User: The target is the ribonuclease P protein component from unclassified Candidatus Gracilibacteria.

Target sequence: MLKKKFRLREREVKRVLQKGEPFFSYDVVLNTKRNNFNYNRFAIVISSKSVYSNVERNFFRRRFYDFISKSEIQKKGNDFVFVVKTKVKLDKKNILSLKSFYKNLNFLINKI

Starting minibinder sequence: MLEDFSEEYADAIYNLTAGQDIDPKSKDYRTFVSLVAEFRKEDGDTLTPEEVVRQAFAEFLFQ

Model: All structures and outcomes here are computed predictions, with no binding measurements behind them.

User: For the first round, describe the change in predicted affinity resulting from p.Ala58Ile in the binder.

Model: Predicted affinity falls sharply. Ala58, in the binder's third helix, rests against target Lys14 and Leu17. With isoleucine there, the binder cannot be placed reliably on the target. The larger, branched side chain may be hard to accommodate in this sequence. The starting sequence remains the working design.

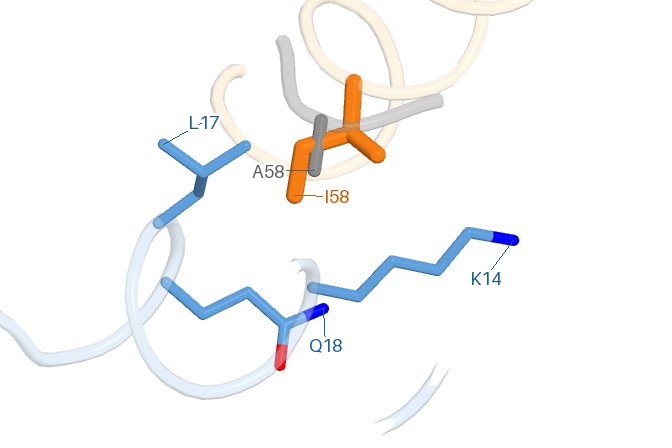
Binder p.Ala58Ile, with the old side chain in gray, the new one in orange, and target Lys14, Leu17 and Gln18 in blue. The close-ups each come from a single predicted structure, whose polar contacts are dashed; the description keeps to bonds found in a majority of the models.

User: How would p.Thr17Ala change the interaction with the target?

Model: It is predicted to strengthen it. Neither threonine nor alanine at this position in the binder's first helix makes a consistent target contact, so contacts do not explain the gain. Alanine favors helices more than threonine does and may help the binder's own fold. The mutation joins the working design.

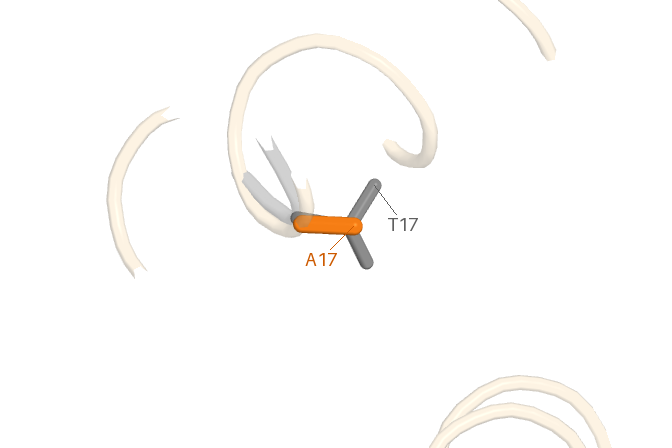
Binder p.Thr17Ala, with no target residue near enough to draw.

User: Rate p.Phe62Tyr for its effect on binding.

Model: Neutral, most likely, going by the prediction. Near the end of the binder's third helix, either ring lies against target Glu10, Val13 and Lys14. The added hydroxyl gains no new partner, suggesting that the ring does the work. The working design keeps Phe62.

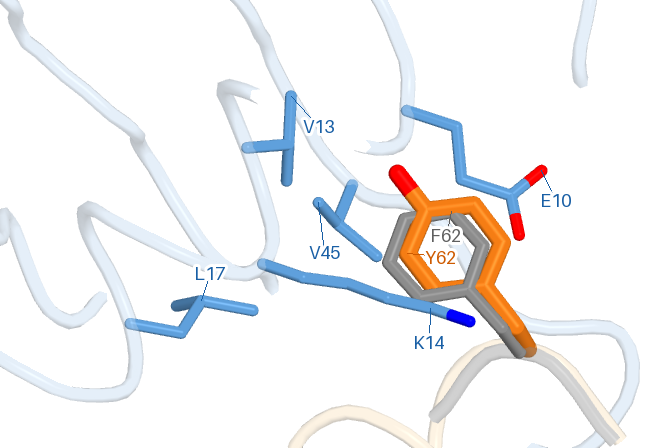
Binder p.Phe62Tyr beside target Glu10, Val13, Lys14, Leu17 and Val45.

User: Relative to the working design, which now carries Ala17, is the p.Ala58Ile variant a tighter or a looser binder?

Model: Tighter, as modelled. Binder Ile58 keeps alanine's contacts with target Lys14 and Leu17 and also reaches Gln18, plausibly covering more of that helix. Binder Glu51 gains a backbone hydrogen bond with target Gln18. In exchange, binder Gln55 leaves target Gln18, binder Leu61 leaves target Val45, and binder Glu59 loses its salt bridge to target Lys14.

Only binder position 17 differs from the first round, so the effect of isoleucine depends on that residue, perhaps through how the binder's helices settle together. Ile58 is carried forward.

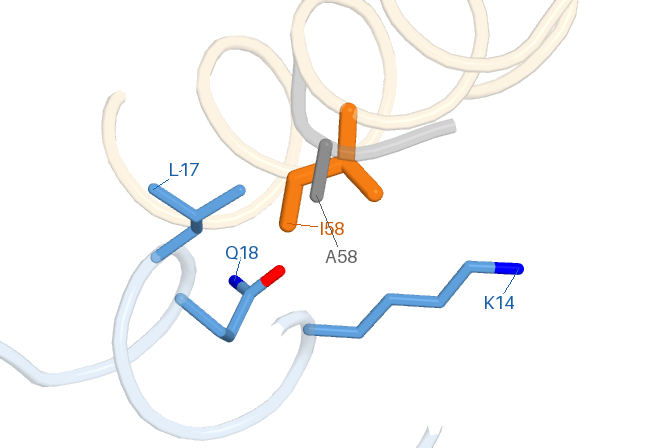
Binder p.Ala58Ile beside target Lys14, Leu17 and Gln18.

User: Is p.Arg54His a favorable change for binding the target?

Model: No, it is predicted to be highly unfavorable. Arg54, in the binder's third helix, hydrogen-bonds to the backbone of target Leu17, Gln18 and Gly20 and leans on Gln18. A target helix ends here, and arginine suits the exposed carbonyls typical of such places. The histidine variant yields no dependable bound arrangement, possibly because its shorter side chain cannot span those groups. Arg54 stays.

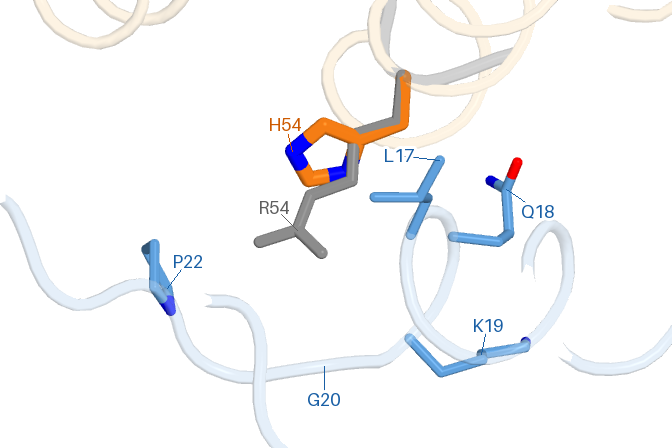
Binder p.Arg54His, overlaid on the earlier design's bound position, with target Leu17, Gln18, Lys19 and Gly20.

User: Describe what p.Ile58Val does to predicted affinity.

Model: Predicted affinity drops steeply. Binder Ile58 contacts target Lys14, Leu17 and Gln18, whereas valine, just one carbon smaller, leaves the binder's placement uncertain. Size alone cannot explain this, since the still smaller alanine is accommodated. Valine may bring the helix penalty of a branched side chain without enough reach to repay it. The working design retains Ile58.

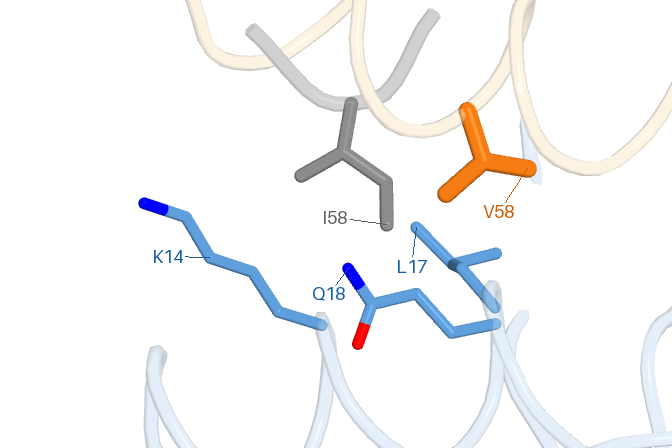
Binder p.Ile58Val with target Lys14, Leu17 and Gln18.

User: How would p.Gln20Tyr alter the interaction?

Model: It would be expected to strengthen it. Gln20, in the binder's first helix, touches target Val29. Tyrosine keeps that contact, adds target Val83 and hydrogen-bonds to target Asn31. A ring with a polar tip seems well matched to these strands, where two valines lie near an amide. Tyr20 enters the working design.

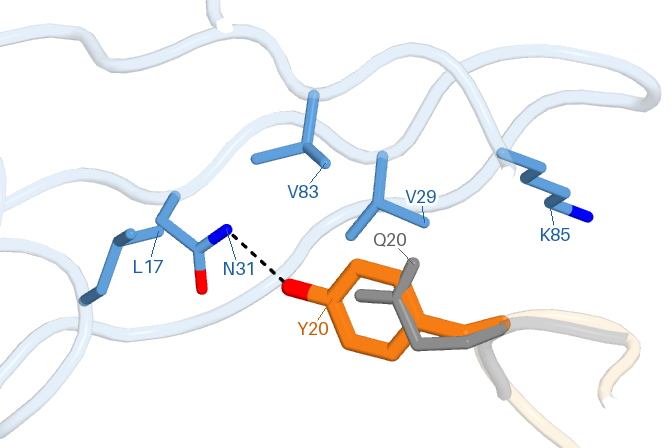
Binder p.Gln20Tyr among target Leu17, Val29, Asn31, Val83 and Lys85.

User: Rate p.Tyr20Phe as a modification to binding.

Model: Harmful, most likely, according to the prediction. Binder Phe20 still sits against target Val29 and Val83, but the hydrogen bond to target Asn31 disappears. Because the mutation removes only the hydroxyl, that bond probably supplies part of tyrosine's advantage. Tyr20 is kept.

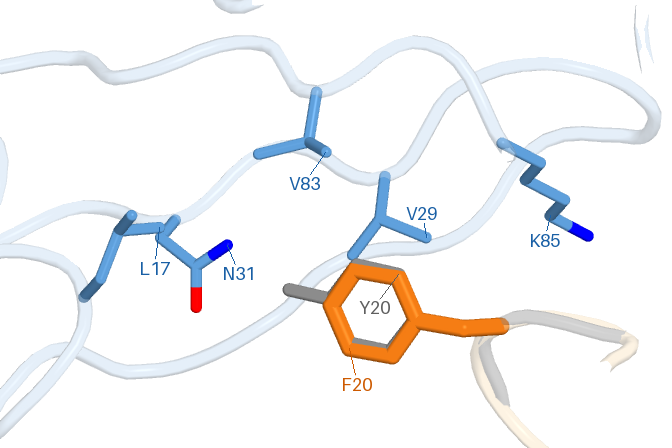
Binder p.Tyr20Phe near target Val29, Asn31 and Val83.

User: Compared with the working design, does the p.Asp21Asn variant bind more tightly or more loosely?

Model: Neither; computed affinity is about the same. Asp21, in a binder loop, contacts target Lys85 and Lys87 and forms a salt bridge with Lys85. Neutral asparagine touches only Lys85 and loses the bridge. A new backbone hydrogen bond between binder Gly19 and target Lys85 may compensate. Binder Phe62 also trades target Val45 for Val13. Asp21 remains.

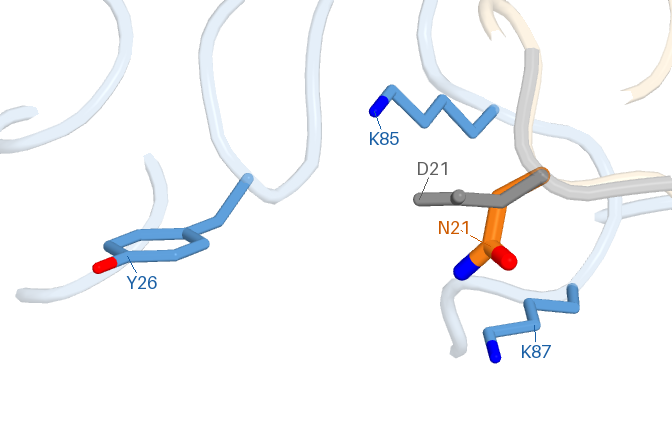
Binder p.Asp21Asn with target Tyr26, Lys85 and Lys87.

User: Could you say whether p.Ile58Trp is favorable for binding?

Model: No, the prediction is strongly unfavorable. Tryptophan gives up isoleucine's contacts with target Lys14 and Gln18, though it stays against target Leu17, hydrogen-bonds to its backbone and reaches target Val83. Binder Leu61 shifts from target Val83 to Ser47, binder Phe62 shifts from target Glu10 to Leu17, and binder Gln55 gains a backbone hydrogen bond with target Gln18. The bulky ring appears to displace its neighbors from better positions. Ile58 stays.

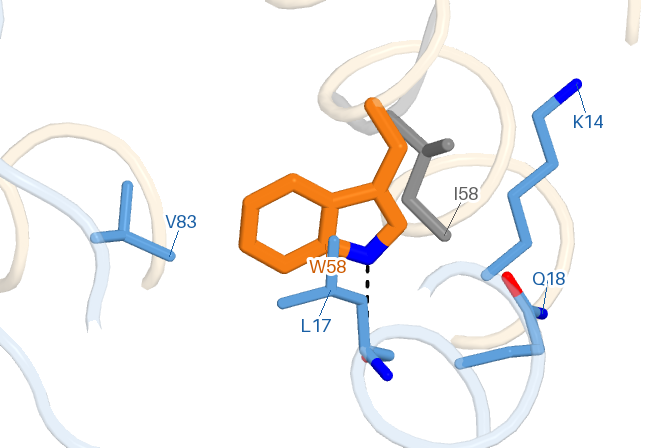
Binder p.Ile58Trp beside target Lys14, Leu17, Gln18 and Val83.

User: Describe the change in predicted affinity with p.Leu61Pro.

Model: Predicted affinity falls a long way. Leu61, in the binder's third helix, covers the hydrophobic target strand residues Val45 and Val83, while proline only grazes target Ser47. Binder Phe60 loses its hold on target Lys49, and binder Glu51 its hydrogen bond with target Gln18, although binder Asp28 gains a salt bridge to that lysine. Proline lacks a backbone amide hydrogen, so it probably distorts the helix end besides removing nonpolar contact. Leu61 is retained.

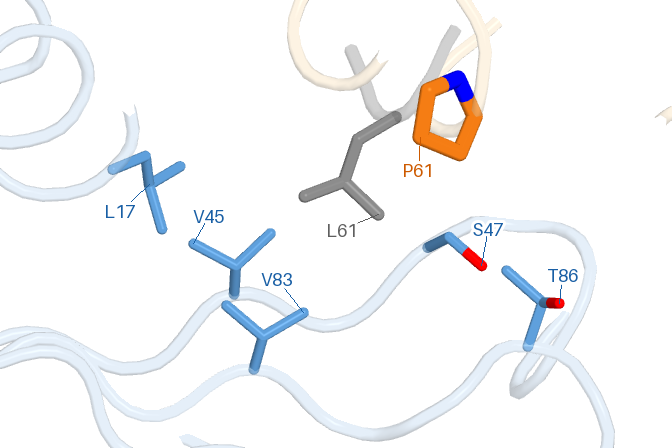
Binder p.Leu61Pro near target Val45, Ser47 and Val83.

User: What would p.Arg54Ala do to the interaction?

Model: It is predicted to weaken it. Alanine still touches target Gln18 but cannot make arginine's hydrogen bonds to the backbone of target Leu17, Gln18 and Gly20. Binder Phe62 also loses target Val45. This suggests that merely touching the helix end is a poor substitute for bonding to it. The working design is unchanged.

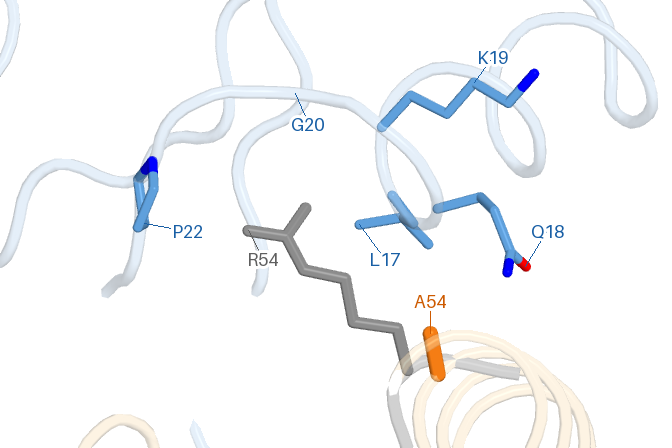
Binder p.Arg54Ala with target Leu17, Gln18, Lys19, Gly20 and Pro22.

User: How do you rate p.Glu51Asp for binding?

Model: Most likely neutral, as modelled. Glu51, in the binder's third helix, has a backbone hydrogen bond with target Gln18 and a salt bridge to target Lys19. The shorter aspartate keeps only the hydrogen bond. The bridge therefore seems to add little, as is common for charge pairs exposed to water. Glu51 stays.

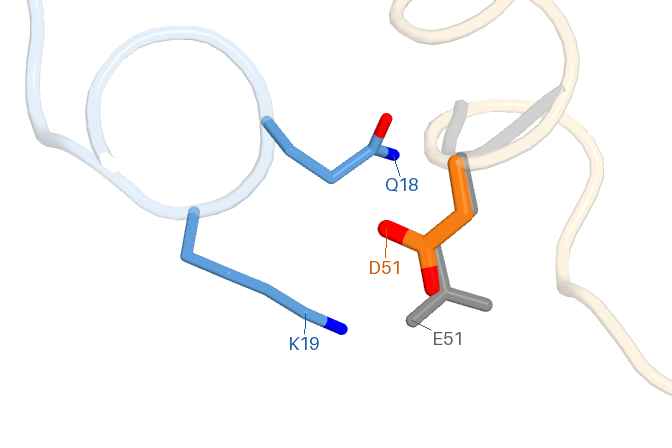
Binder p.Glu51Asp beside target Gln18 and Lys19.

User: Is the p.Phe60Leu variant a tighter or a looser binder than the working design?

Model: Neither; its predicted affinity roughly matches. Phe60, in the binder's third helix, lies against Lys49 in a target loop and shares a backbone hydrogen bond with it. Leucine preserves the contact without the bond, while binder Asp28 gains a salt bridge to the same lysine, possibly offsetting the loss. An aromatic ring seems optional here, but the working design keeps Phe60.

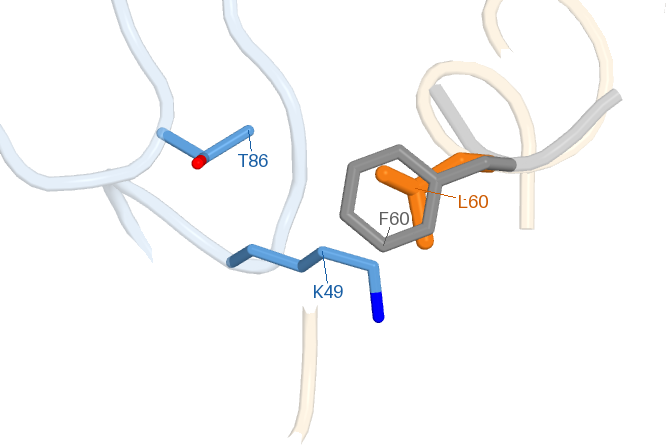
Binder p.Phe60Leu with target Lys49 and Thr86.

User: Does p.Thr48Ser count as favorable for binding?

Model: It is predicted to be neutral, neither favorable nor harmful. Position 48 lies in a binder loop, where neither residue has a lasting target contact. Serine keeps the hydroxyl and drops a methyl group that apparently matters little. Thr48 remains.

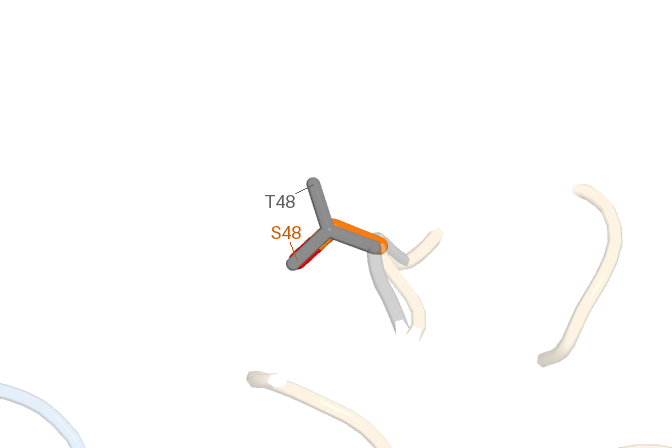
Binder p.Thr48Ser, with no target residue close enough to show.

User: Describe how predicted affinity responds to p.Arg54Gly.

Model: Predicted affinity falls. Glycine only brushes target Gln18, and arginine's hydrogen bonds to the target backbone are gone. Binder Phe62 loses target Val45, while hydrogen bonds appear between binder Asp28 and target Thr86 and, through backbone, between binder Gln55 and target Gln18. As with alanine, the missing arginine bonds are the likely cost. Arg54 is kept.

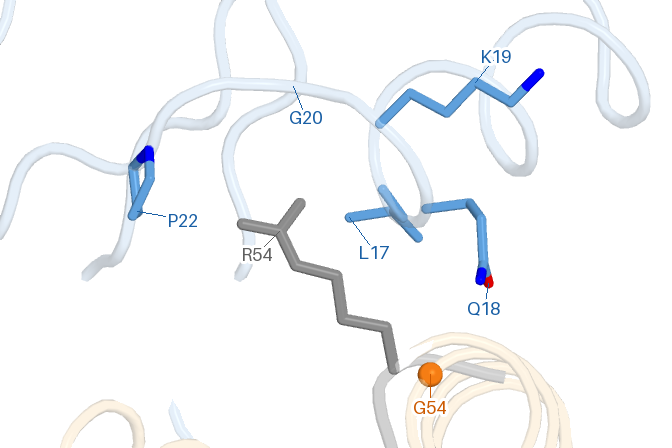
Binder p.Arg54Gly near target Leu17, Gln18 and Gly20.

User: How would p.Arg54Tyr change the interaction with the target?

Model: It would be expected to weaken it greatly. Tyrosine rests on target Gln18 but replaces none of arginine's hydrogen bonds. Binder Glu51 and Ile58 both lose their contacts with that glutamine, and binder Phe62 loses target Val45, although binder Asp28 gains a hydrogen bond to target Thr86. Since histidine also fares very badly, a rigid ring may disturb this site more than a small residue does. Arg54 stays.

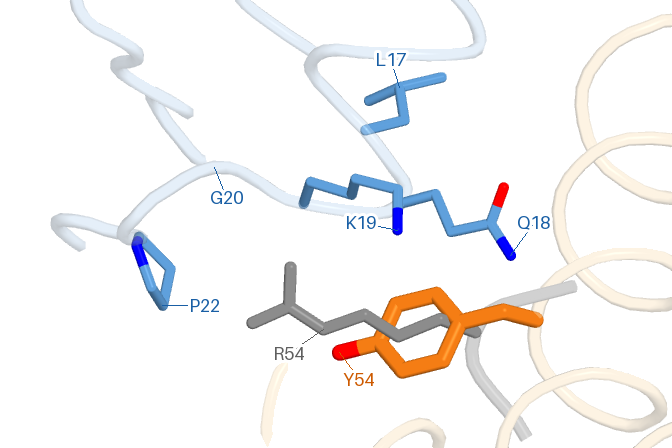
Binder p.Arg54Tyr beside target Leu17, Gln18, Gly20 and Pro22.

User: Which design is best overall, and what does this target want from a binder?

Model: The best carries p.Thr17Ala, p.Gln20Tyr and p.Ala58Ile. It is predicted to bind far better than the starting design, with a confidently modelled interface.

Final sequence: MLEDFSEEYADAIYNLAAGYDIDPKSKDYRTFVSLVAEFRKEDGDTLTPEEVVRQAFIEFLFQ

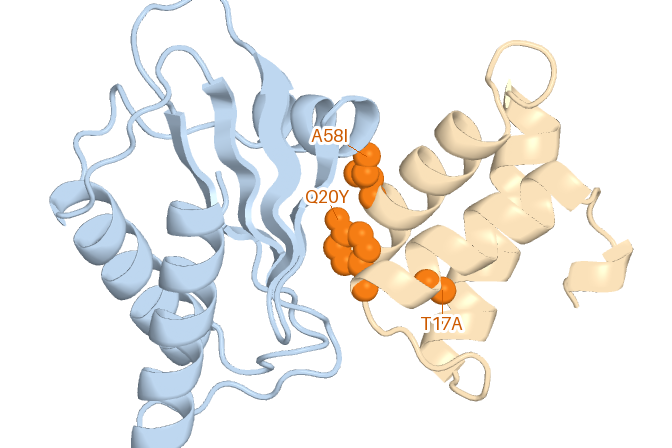
The whole final complex, with the target in pale blue, the binder in pale orange and the side chains that differ from the start as orange spheres.

User: What do the predictions favor at each position?

Model: Against the target helix, they favor binder Arg54 to hydrogen-bond with the backbone of target Leu17, Gln18 and Gly20, and binder Ile58 to cover target Lys14, Leu17 and Gln18. That isoleucine helps with alanine at binder position 17 and harms with threonine there. Against the strands, they favor binder Leu61 on target Val45 and Val83, and binder Tyr20, with its ring on target Val29 and Val83 and its hydroxyl toward Asn31.

Binder position 62 accepts phenylalanine or tyrosine, and position 60 phenylalanine or leucine. The salt bridges from binder positions 21 and 51 each appear dispensable when removed singly. In the binder, the predictions argue against small residues and especially rings at 54, valine or tryptophan at 58, proline at 61, and removing the tyrosine hydroxyl at 20.